User: How can a nanobody hold on to a patch of helices and loops that mixes charged side chains with nonpolar ones? The target is a transcriptional regulator from Pedobacter, possibly just one domain of it.

Target: MTNHIGQNIRSLRKKQNWSQEKVAKGLEISIPAYSKIETGITDINIDRLHQIAAFFNVSVVDILIDEQAGSKSQEQGMITELKAKLAKREEEYIQLQAKIIDLYEKLKKI

Starting nanobody: QVQLQESGGGLVQPGGSLRLSCTASESLSSLFSVGWYRQISGKERELVARIIGKAGVTDYSDSVKGRFTITRDNTKNTVYLQMNSLKRGDTAVYYCNAIKLLPGGNEYIWGQGTQVTVSS

A model of the two together, with the target as the first chain:
């Protein structure tokens, strides 16, 4: 898990063609501290993860779900499918909540 | 809650310039980033430019690099977007955006938007 997150962060930085220095500067940490995050040596707390997501202009989910393997074509397809499934589950949850509210309103009329 | 006020939009000819302003209701130093997104009709909002952290690290979309410049004035709590060499494809609603880091999650703040129209 830790290696996947660090590698995903490194991939985001390289996609933008940014140096570790630029990212470290924006996160207000030292370059060695940032390098340890990318290599998975340093654990990332949830607040740091949100900060990193904000810096790269991505969701926390985008950092957590990308696979370590680096096979972008195959794994990007799986990530897209998982994101679609997550969105569908969230929509189903919202619809279920709405159904529960509707049933309460019907019971109040009886 | 942080509020953002945009100004400076309008109509301009291709090749012209505009300067957008975004004033925050509190110190810019309390914000992780401040910047601009735009929404071209029929498309999703996209990043234009932003300033990140105390060091002022900039992030520009490829479509605006070399033409747009983002700056900030901490004494006025204002971020500016200087837009030069405007093209018809830059026509959009431009939104100021800020991110404030909070324990347990980030706060994302949006302005109301200002229209920029590039037309001959």

Expert: It has to cover nonpolar surface while giving any polar group it buries a partner. The starting binder lays CDR1 against target Q51, A54 and F55, runs CDR2 from target W18 to E28 and F55, and brings CDR3 to target D47, H50, Q51 and A54. Its framework Y37 hydrogen-bonds to target N57. Numbering is sequential along each chain, with no antibody scheme.

All structures and binding verdicts here come from computation, not measurement. Each mutant is built on and compared with the baseline, the best design so far.

User: What does V57->P do in the binder's CDR2?

Expert: Predicted binding is much weaker, and the model finds no reliable pose. The valine rests against target K22, K25, G26 and F55. Proline restricts the backbone and removes its NH, which probably distorts this stretch.

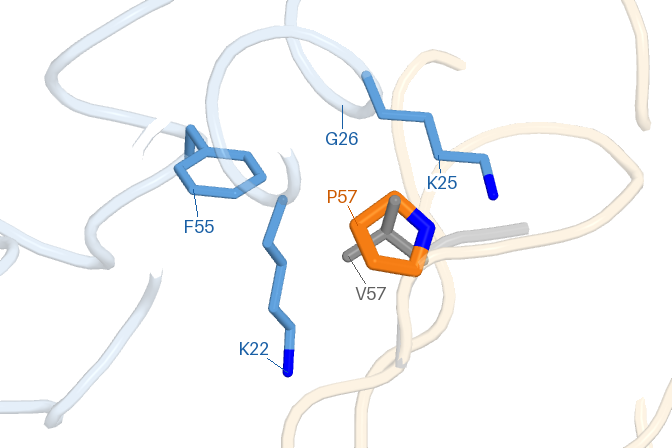
V57->P is overlaid on the baseline pose near target K22, K25, G26 and F55, with the old side chain gray, the new one orange and target residues blue. These views use one predicted model apiece and draw its polar contacts as dashes; some don't hold up in repeat predictions, and the text doesn't count them.

User: And G104->S, in CDR3?

Expert: It ranks worse. The glycine's backbone hydrogen-bonds to target D47, whereas serine keeps no consistent contact. The loop may need a bend that comes easily only to glycine.

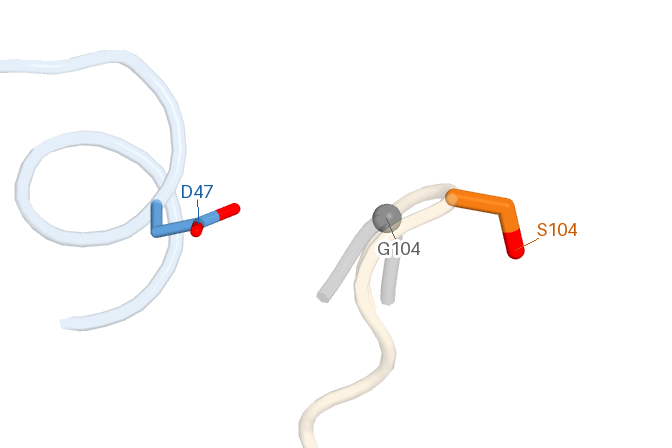
G104->S is shown with target D47.

User: What about N106->D, further along that loop?

Expert: Predicted affinity decreases sharply. Asparagine lies against target H50 and hydrogen-bonds to its backbone, but the mutant cannot be placed with confidence. Aspartate has nearly the same shape, so the likely trouble is the lost donor or the added negative charge, on a loop that approaches target D47.

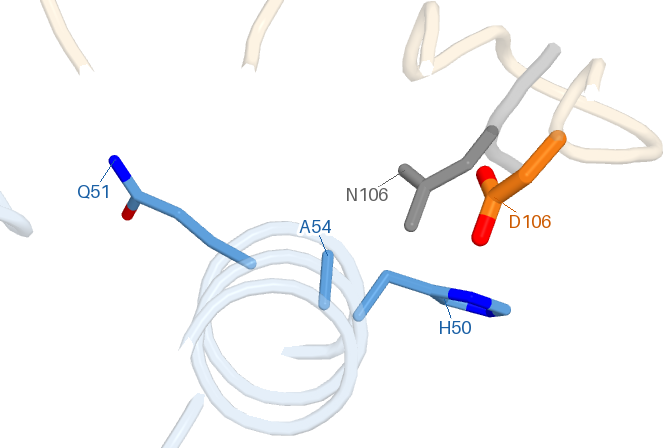
N106->D is shown with target H50, Q51 and A54.

User: How does G104->D fare?

Expert: This mutant is less likely to bind, by the model. The backbone bond to target D47 dwindles to a grazing contact. Like charges could repel, but neutral serine also loses the bond, so giving up glycine is the simpler explanation.

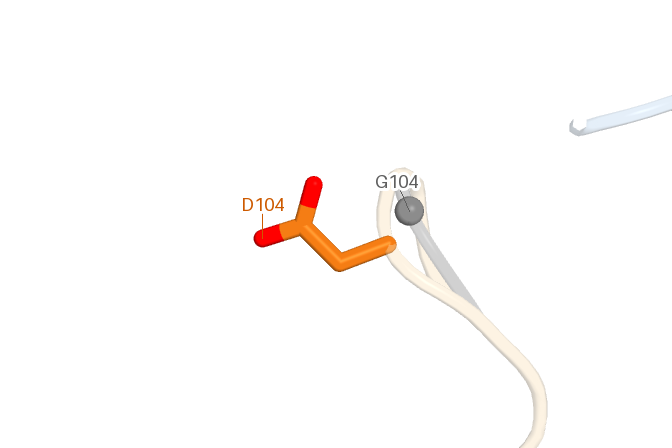
G104->D is shown with the baseline overlaid on the new pose and no target residue close enough to draw.

User: Suppose CDR3 takes both L102->F and N106->Y.

Expert: Predicted binding is weaker. Originally L102 only brushes target D47 while N106 bonds to target H50; with both rings, the pose is uncertain. Crowding is plausible, though neither change can be singled out.

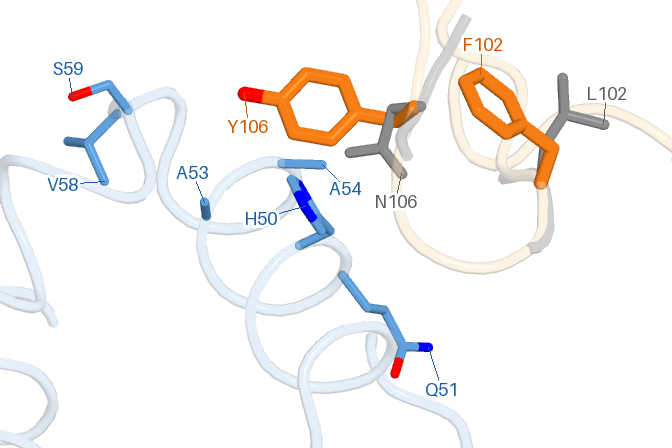
L102->F and N106->Y are overlaid on the baseline pose near target H50, Q51, A53 and A54.

User: And N106->Y with I99->L?

Expert: That pair ranks worse. Leucine touches target A54 just as isoleucine does. Tyrosine leans on target H50 and A54 but lacks asparagine's hydrogen bond. Both tyrosine mutants fall behind, casting suspicion on that ring, although each carries a second change.

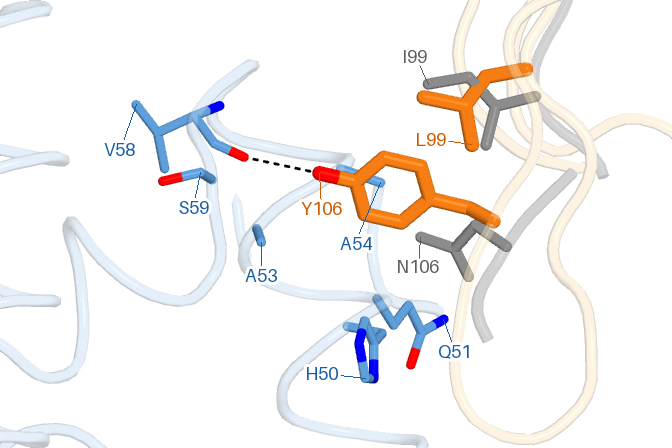
I99->L and N106->Y are shown with target H50, Q51, A53 and A54.

User: What comes of L101->F in CDR3?

Expert: Predicted affinity is about the same. Either side chain sits against target Q51. The ring finds no new partner, while binder F32 loses target Q51 and binder V57 loses target G26 and F55. Leucine stays.

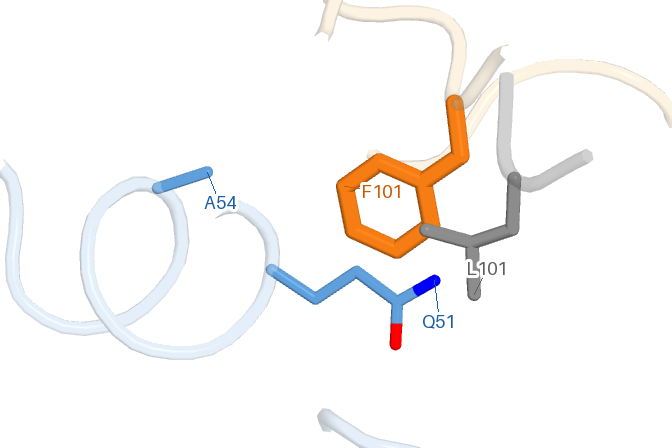
L101->F is shown with target Q51 and A54.

User: Back in CDR2, what about V57->I?

Expert: The ranking hardly moves. Isoleucine keeps target K22, K25 and F55 but not G26, and the backbone bonds from binder K54 to target E28 and binder T58 to target K22 disappear. A similar branched hydrocarbon seems acceptable, though the contacts don't explain why those losses cost so little. Valine remains.

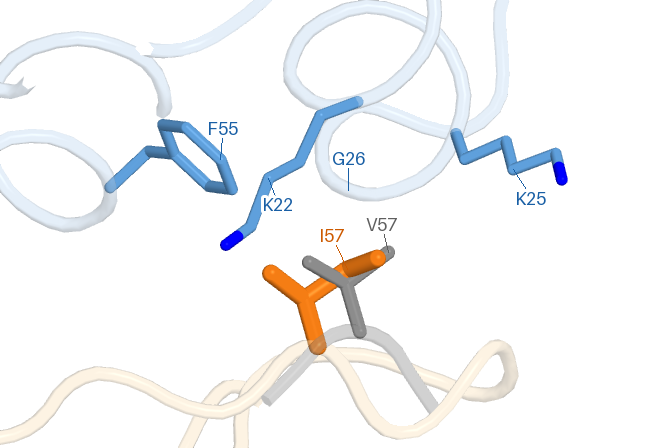
V57->I is shown with target K22, K25, G26 and F55.

User: How does N106->H compare?

Expert: It leaves predicted binding essentially unchanged. Histidine, which can donate a hydrogen bond as asparagine does, still touches and bonds to target H50. The backbone of binder G104 also gains a bond to that residue, but the change is not carried forward.

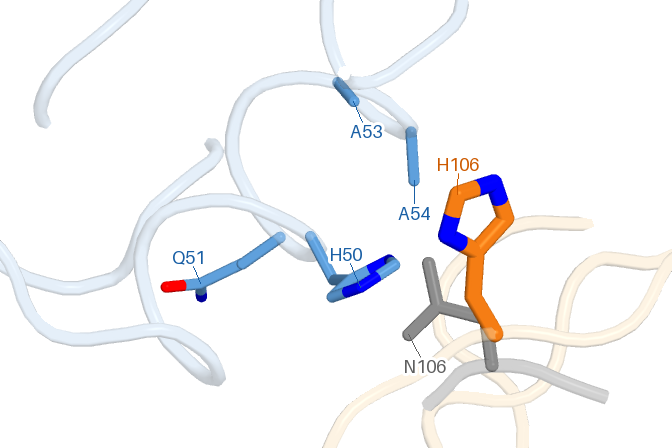
N106->H is shown with target H50, Q51, A53 and A54.

User: In CDR1, what does F32->W do?

Expert: The model rates it about as likely to bind as the baseline. Tryptophan keeps phenylalanine's contacts with target Q51, A54 and F55, and also touches target G26 and hydrogen-bonds to its backbone. However, binder K54 loses its packing against target E28, and binder I99 against target A54. The bulk may offset the new bond, and the baseline stands.

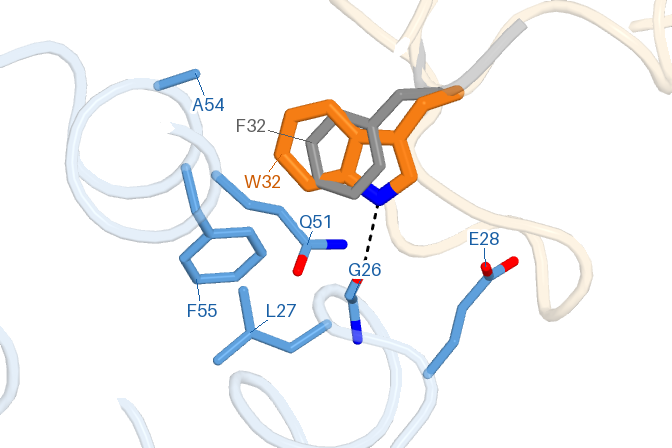
F32->W is shown with target G26, Q51, A54 and F55, the baseline overlaid on the new pose.

User: What if F32->N comes with P103->N in CDR3?

Expert: The mutant ranks far worse and has no dependable pose. It gives up the ring covering target Q51, A54 and F55, plus a proline that skims target D47 and may stiffen the loop. Either loss could be responsible.

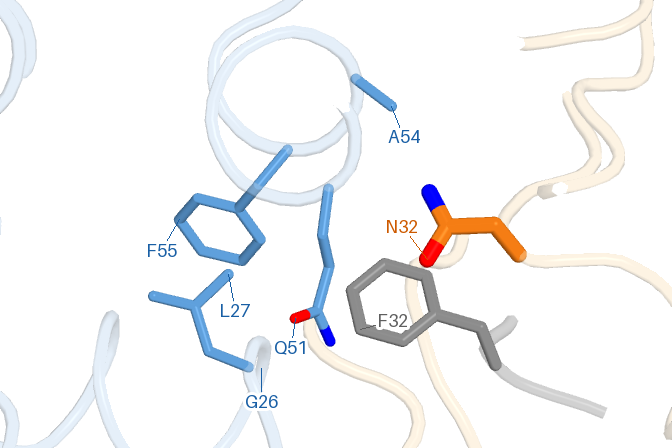
F32->N is shown with target G26, L27, Q51, A54 and F55.

User: And F32->Y?

Expert: Predicted binding is stronger, making this the new baseline. The ring still covers target Q51, A54 and F55, and the added hydroxyl can reach the backbone of target G26, where a hydrogen bond appears. Binder V57 loses its contact with that glycine. Tryptophan bonds there too, so tyrosine's advantage is probably that it does so with less bulk.

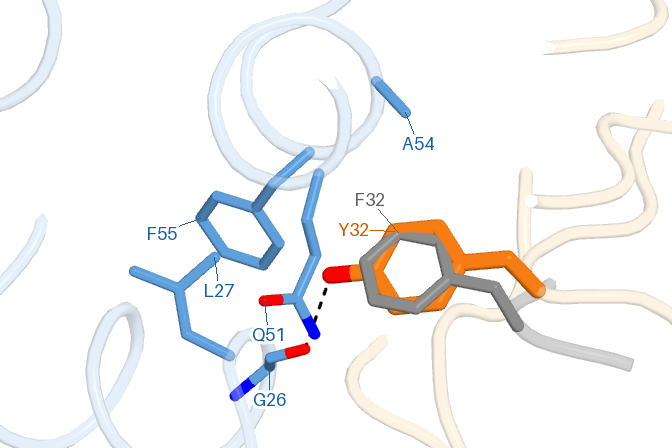
F32->Y is shown with target G26, L27, Q51, A54 and F55.

User: What happens with S33->T in CDR1 plus N106->S?

Expert: Predicted affinity increases, and both changes join Y32 in the baseline. Threonine grazes target A54, where serine has no stable contact, while position 106 trades its hydrogen bond for a faint touch on target H50. Binder A55 picks up target K25, and binder V57 loses target F55. These contacts don't explain the gain, and neither change can take the credit alone.

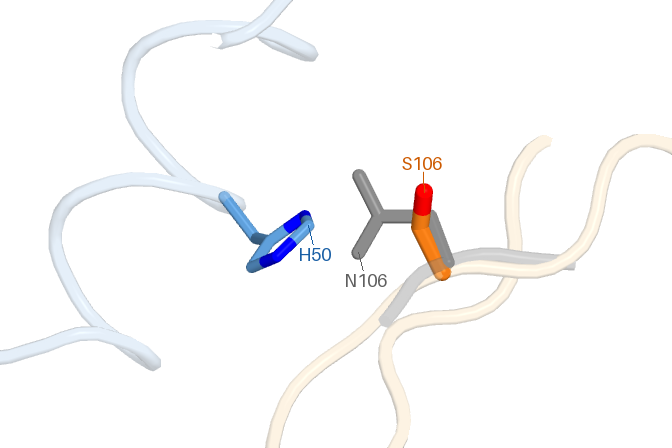
N106->S is shown with target H50, the previous baseline overlaid on the new pose.

User: What about R50->D in CDR2?

Expert: It is far less likely to bind, by the model, which settles on no convincing pose. Arginine hydrogen-bonds to the backbone of target A54 and F55 and lies against target N57. Carbonyls at a helix end welcome a positive donor, and aspartate is short, negative and unable to donate.

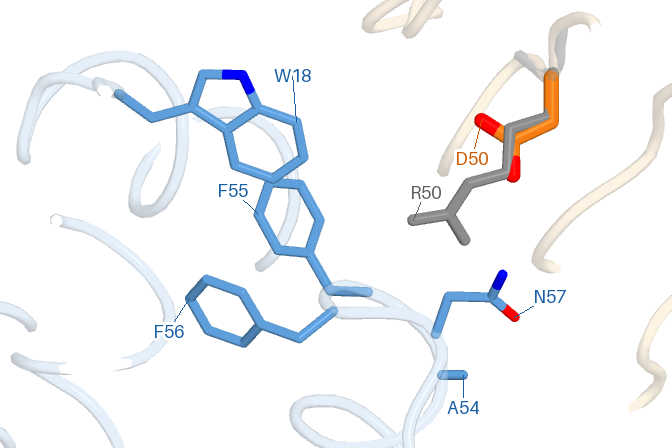
R50->D is overlaid on the baseline pose near target A54, F55, F56 and N57.

User: And G53->T, in the same loop?

Expert: Predicted affinity drops steeply. Glycine lightly touches target E28, and threonine makes no lasting contact. Binder K54 loses its backbone bond to target E28, binder A55 leaves target K25, and binder R50 shifts its packing from target N57 to F55. New contacts, including a salt bridge from binder D59 to target K22, don't compensate. The branched side chain probably reshapes the turn.

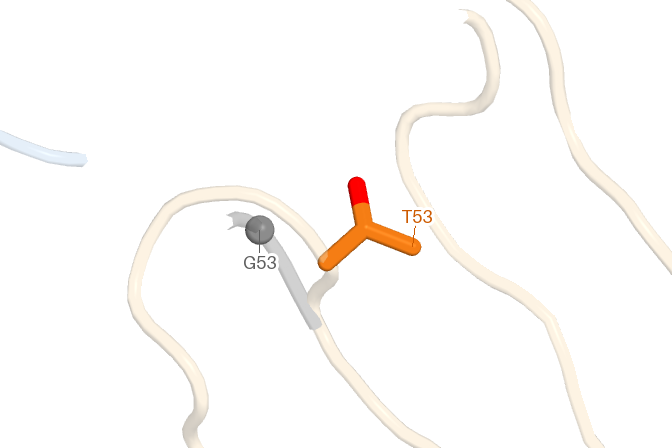
G53->T is shown with the baseline overlaid on the new pose and no target residue close enough to draw.

User: What does R50->P give?

Expert: Much weaker predicted binding, with no trustworthy pose. Like aspartate, proline cannot supply arginine's bonds to the backbone of target A54 and F55, and it may also disrupt the binder's strand.

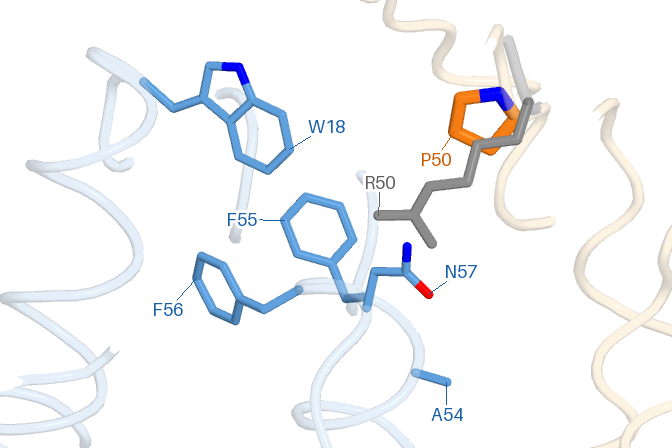
R50->P is overlaid on the baseline pose near target A54, F55, F56 and N57.

User: How about I52->L in CDR2 with L101->Q?

Expert: Together they rank far worse, leaving the pose unresolved. Binder I52 sits on target F55 and binder L101 on target Q51. One change alters branching and the other makes a nonpolar contact polar, so their effects cannot be separated.

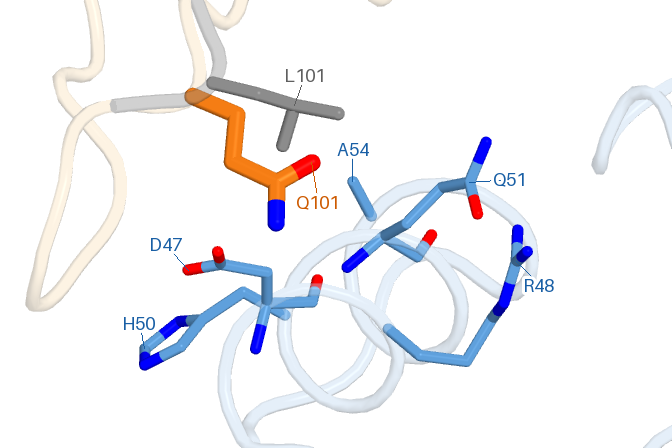
L101->Q is overlaid on the baseline pose near target D47, H50, Q51 and A54.

User: And R50->L with T58->Y, both in CDR2?

Expert: Predicted binding weakens greatly, and no firm pose emerges. Leucine cannot replace arginine's hydrogen bonds, which fits the other results at this position. Tyrosine might also disturb the backbone bond from binder T58 to target K22, but its share is unknown.

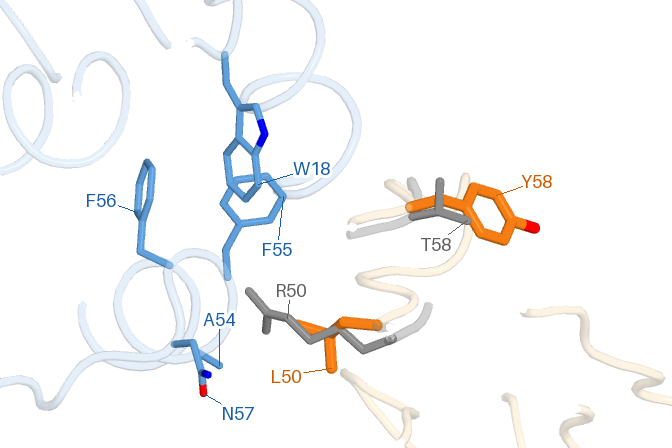
R50->L and T58->Y are overlaid on the baseline pose near target W18, A54, F55 and N57.

User: What about Y32->L with S106->N?

Expert: The model finds this mutant far less likely to bind and cannot place it reliably. Leucine lacks the ring that covers target Q51, A54 and F55 and the hydroxyl that reaches target G26. Asparagine replaces a serine that scarcely meets target H50. Since earlier baselines accommodate N106, leucine is the likelier cause, though it is not tested alone.

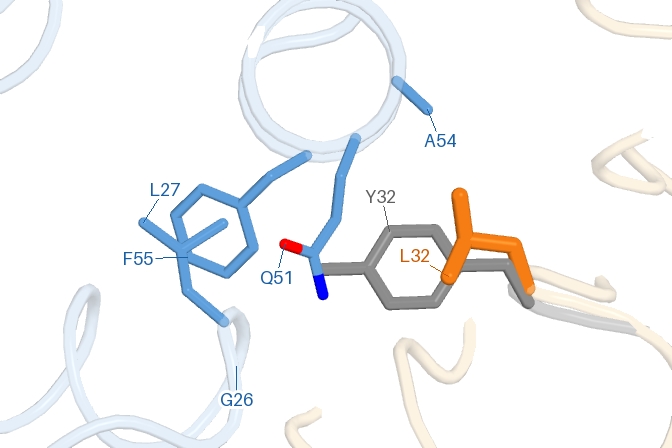
Y32->L is overlaid on the baseline pose near target G26, Q51, A54 and F55.

User: Which design comes out best overall?

Expert: The one carrying F32->Y, S33->T and N106->S. It ranks far better than the start, and its predicted interface is confident.

Final nanobody: QVQLQESGGGLVQPGGSLRLSCTASESLSSLYTVGWYRQISGKERELVARIIGKAGVTDYSDSVKGRFTITRDNTKNTVYLQMNSLKRGDTAVYYCNAIKLLPGGSEYIWGQGTQVTVSS

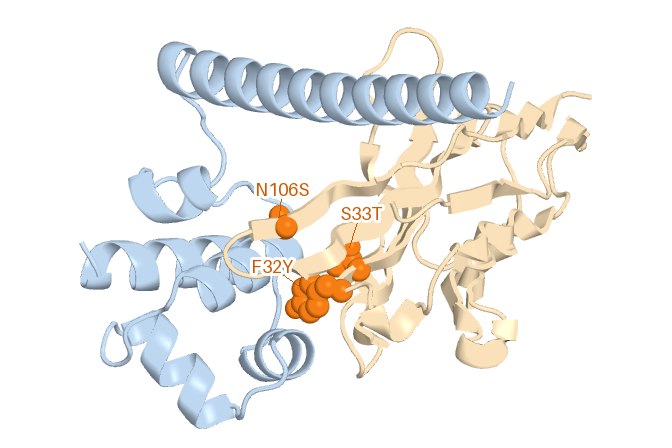
The final complex has the target in pale blue, the binder in pale orange and the side chains that differ from the start as orange spheres.

User: So what does this target want from a binder?

Expert: The predictions favor an aromatic ring at binder position 32, preferably tyrosine, covering target Q51, A54 and F55 and bonding to the backbone of target G26. They favor arginine at binder 50 as a donor to the backbone of target A54 and F55, with binder Y37 bonding to target N57.

Around these, the favored binder keeps modest nonpolar side chains: I52 on target F55, V57 on target K22 and K25, I99 on target A54 and L101 on target Q51. Glycines at binder 53 and 104 appear to support backbone bonds to target E28 and D47. Binder 106 accepts asparagine or histidine, and serine there is favored in combination with T33.

The predictions argue against replacing that arginine or those glycines, and against proline at binder 57 or aspartate at 106. With less certainty, since the evidence comes from paired changes, they also discourage tyrosine at 106 and losing the ring at 32.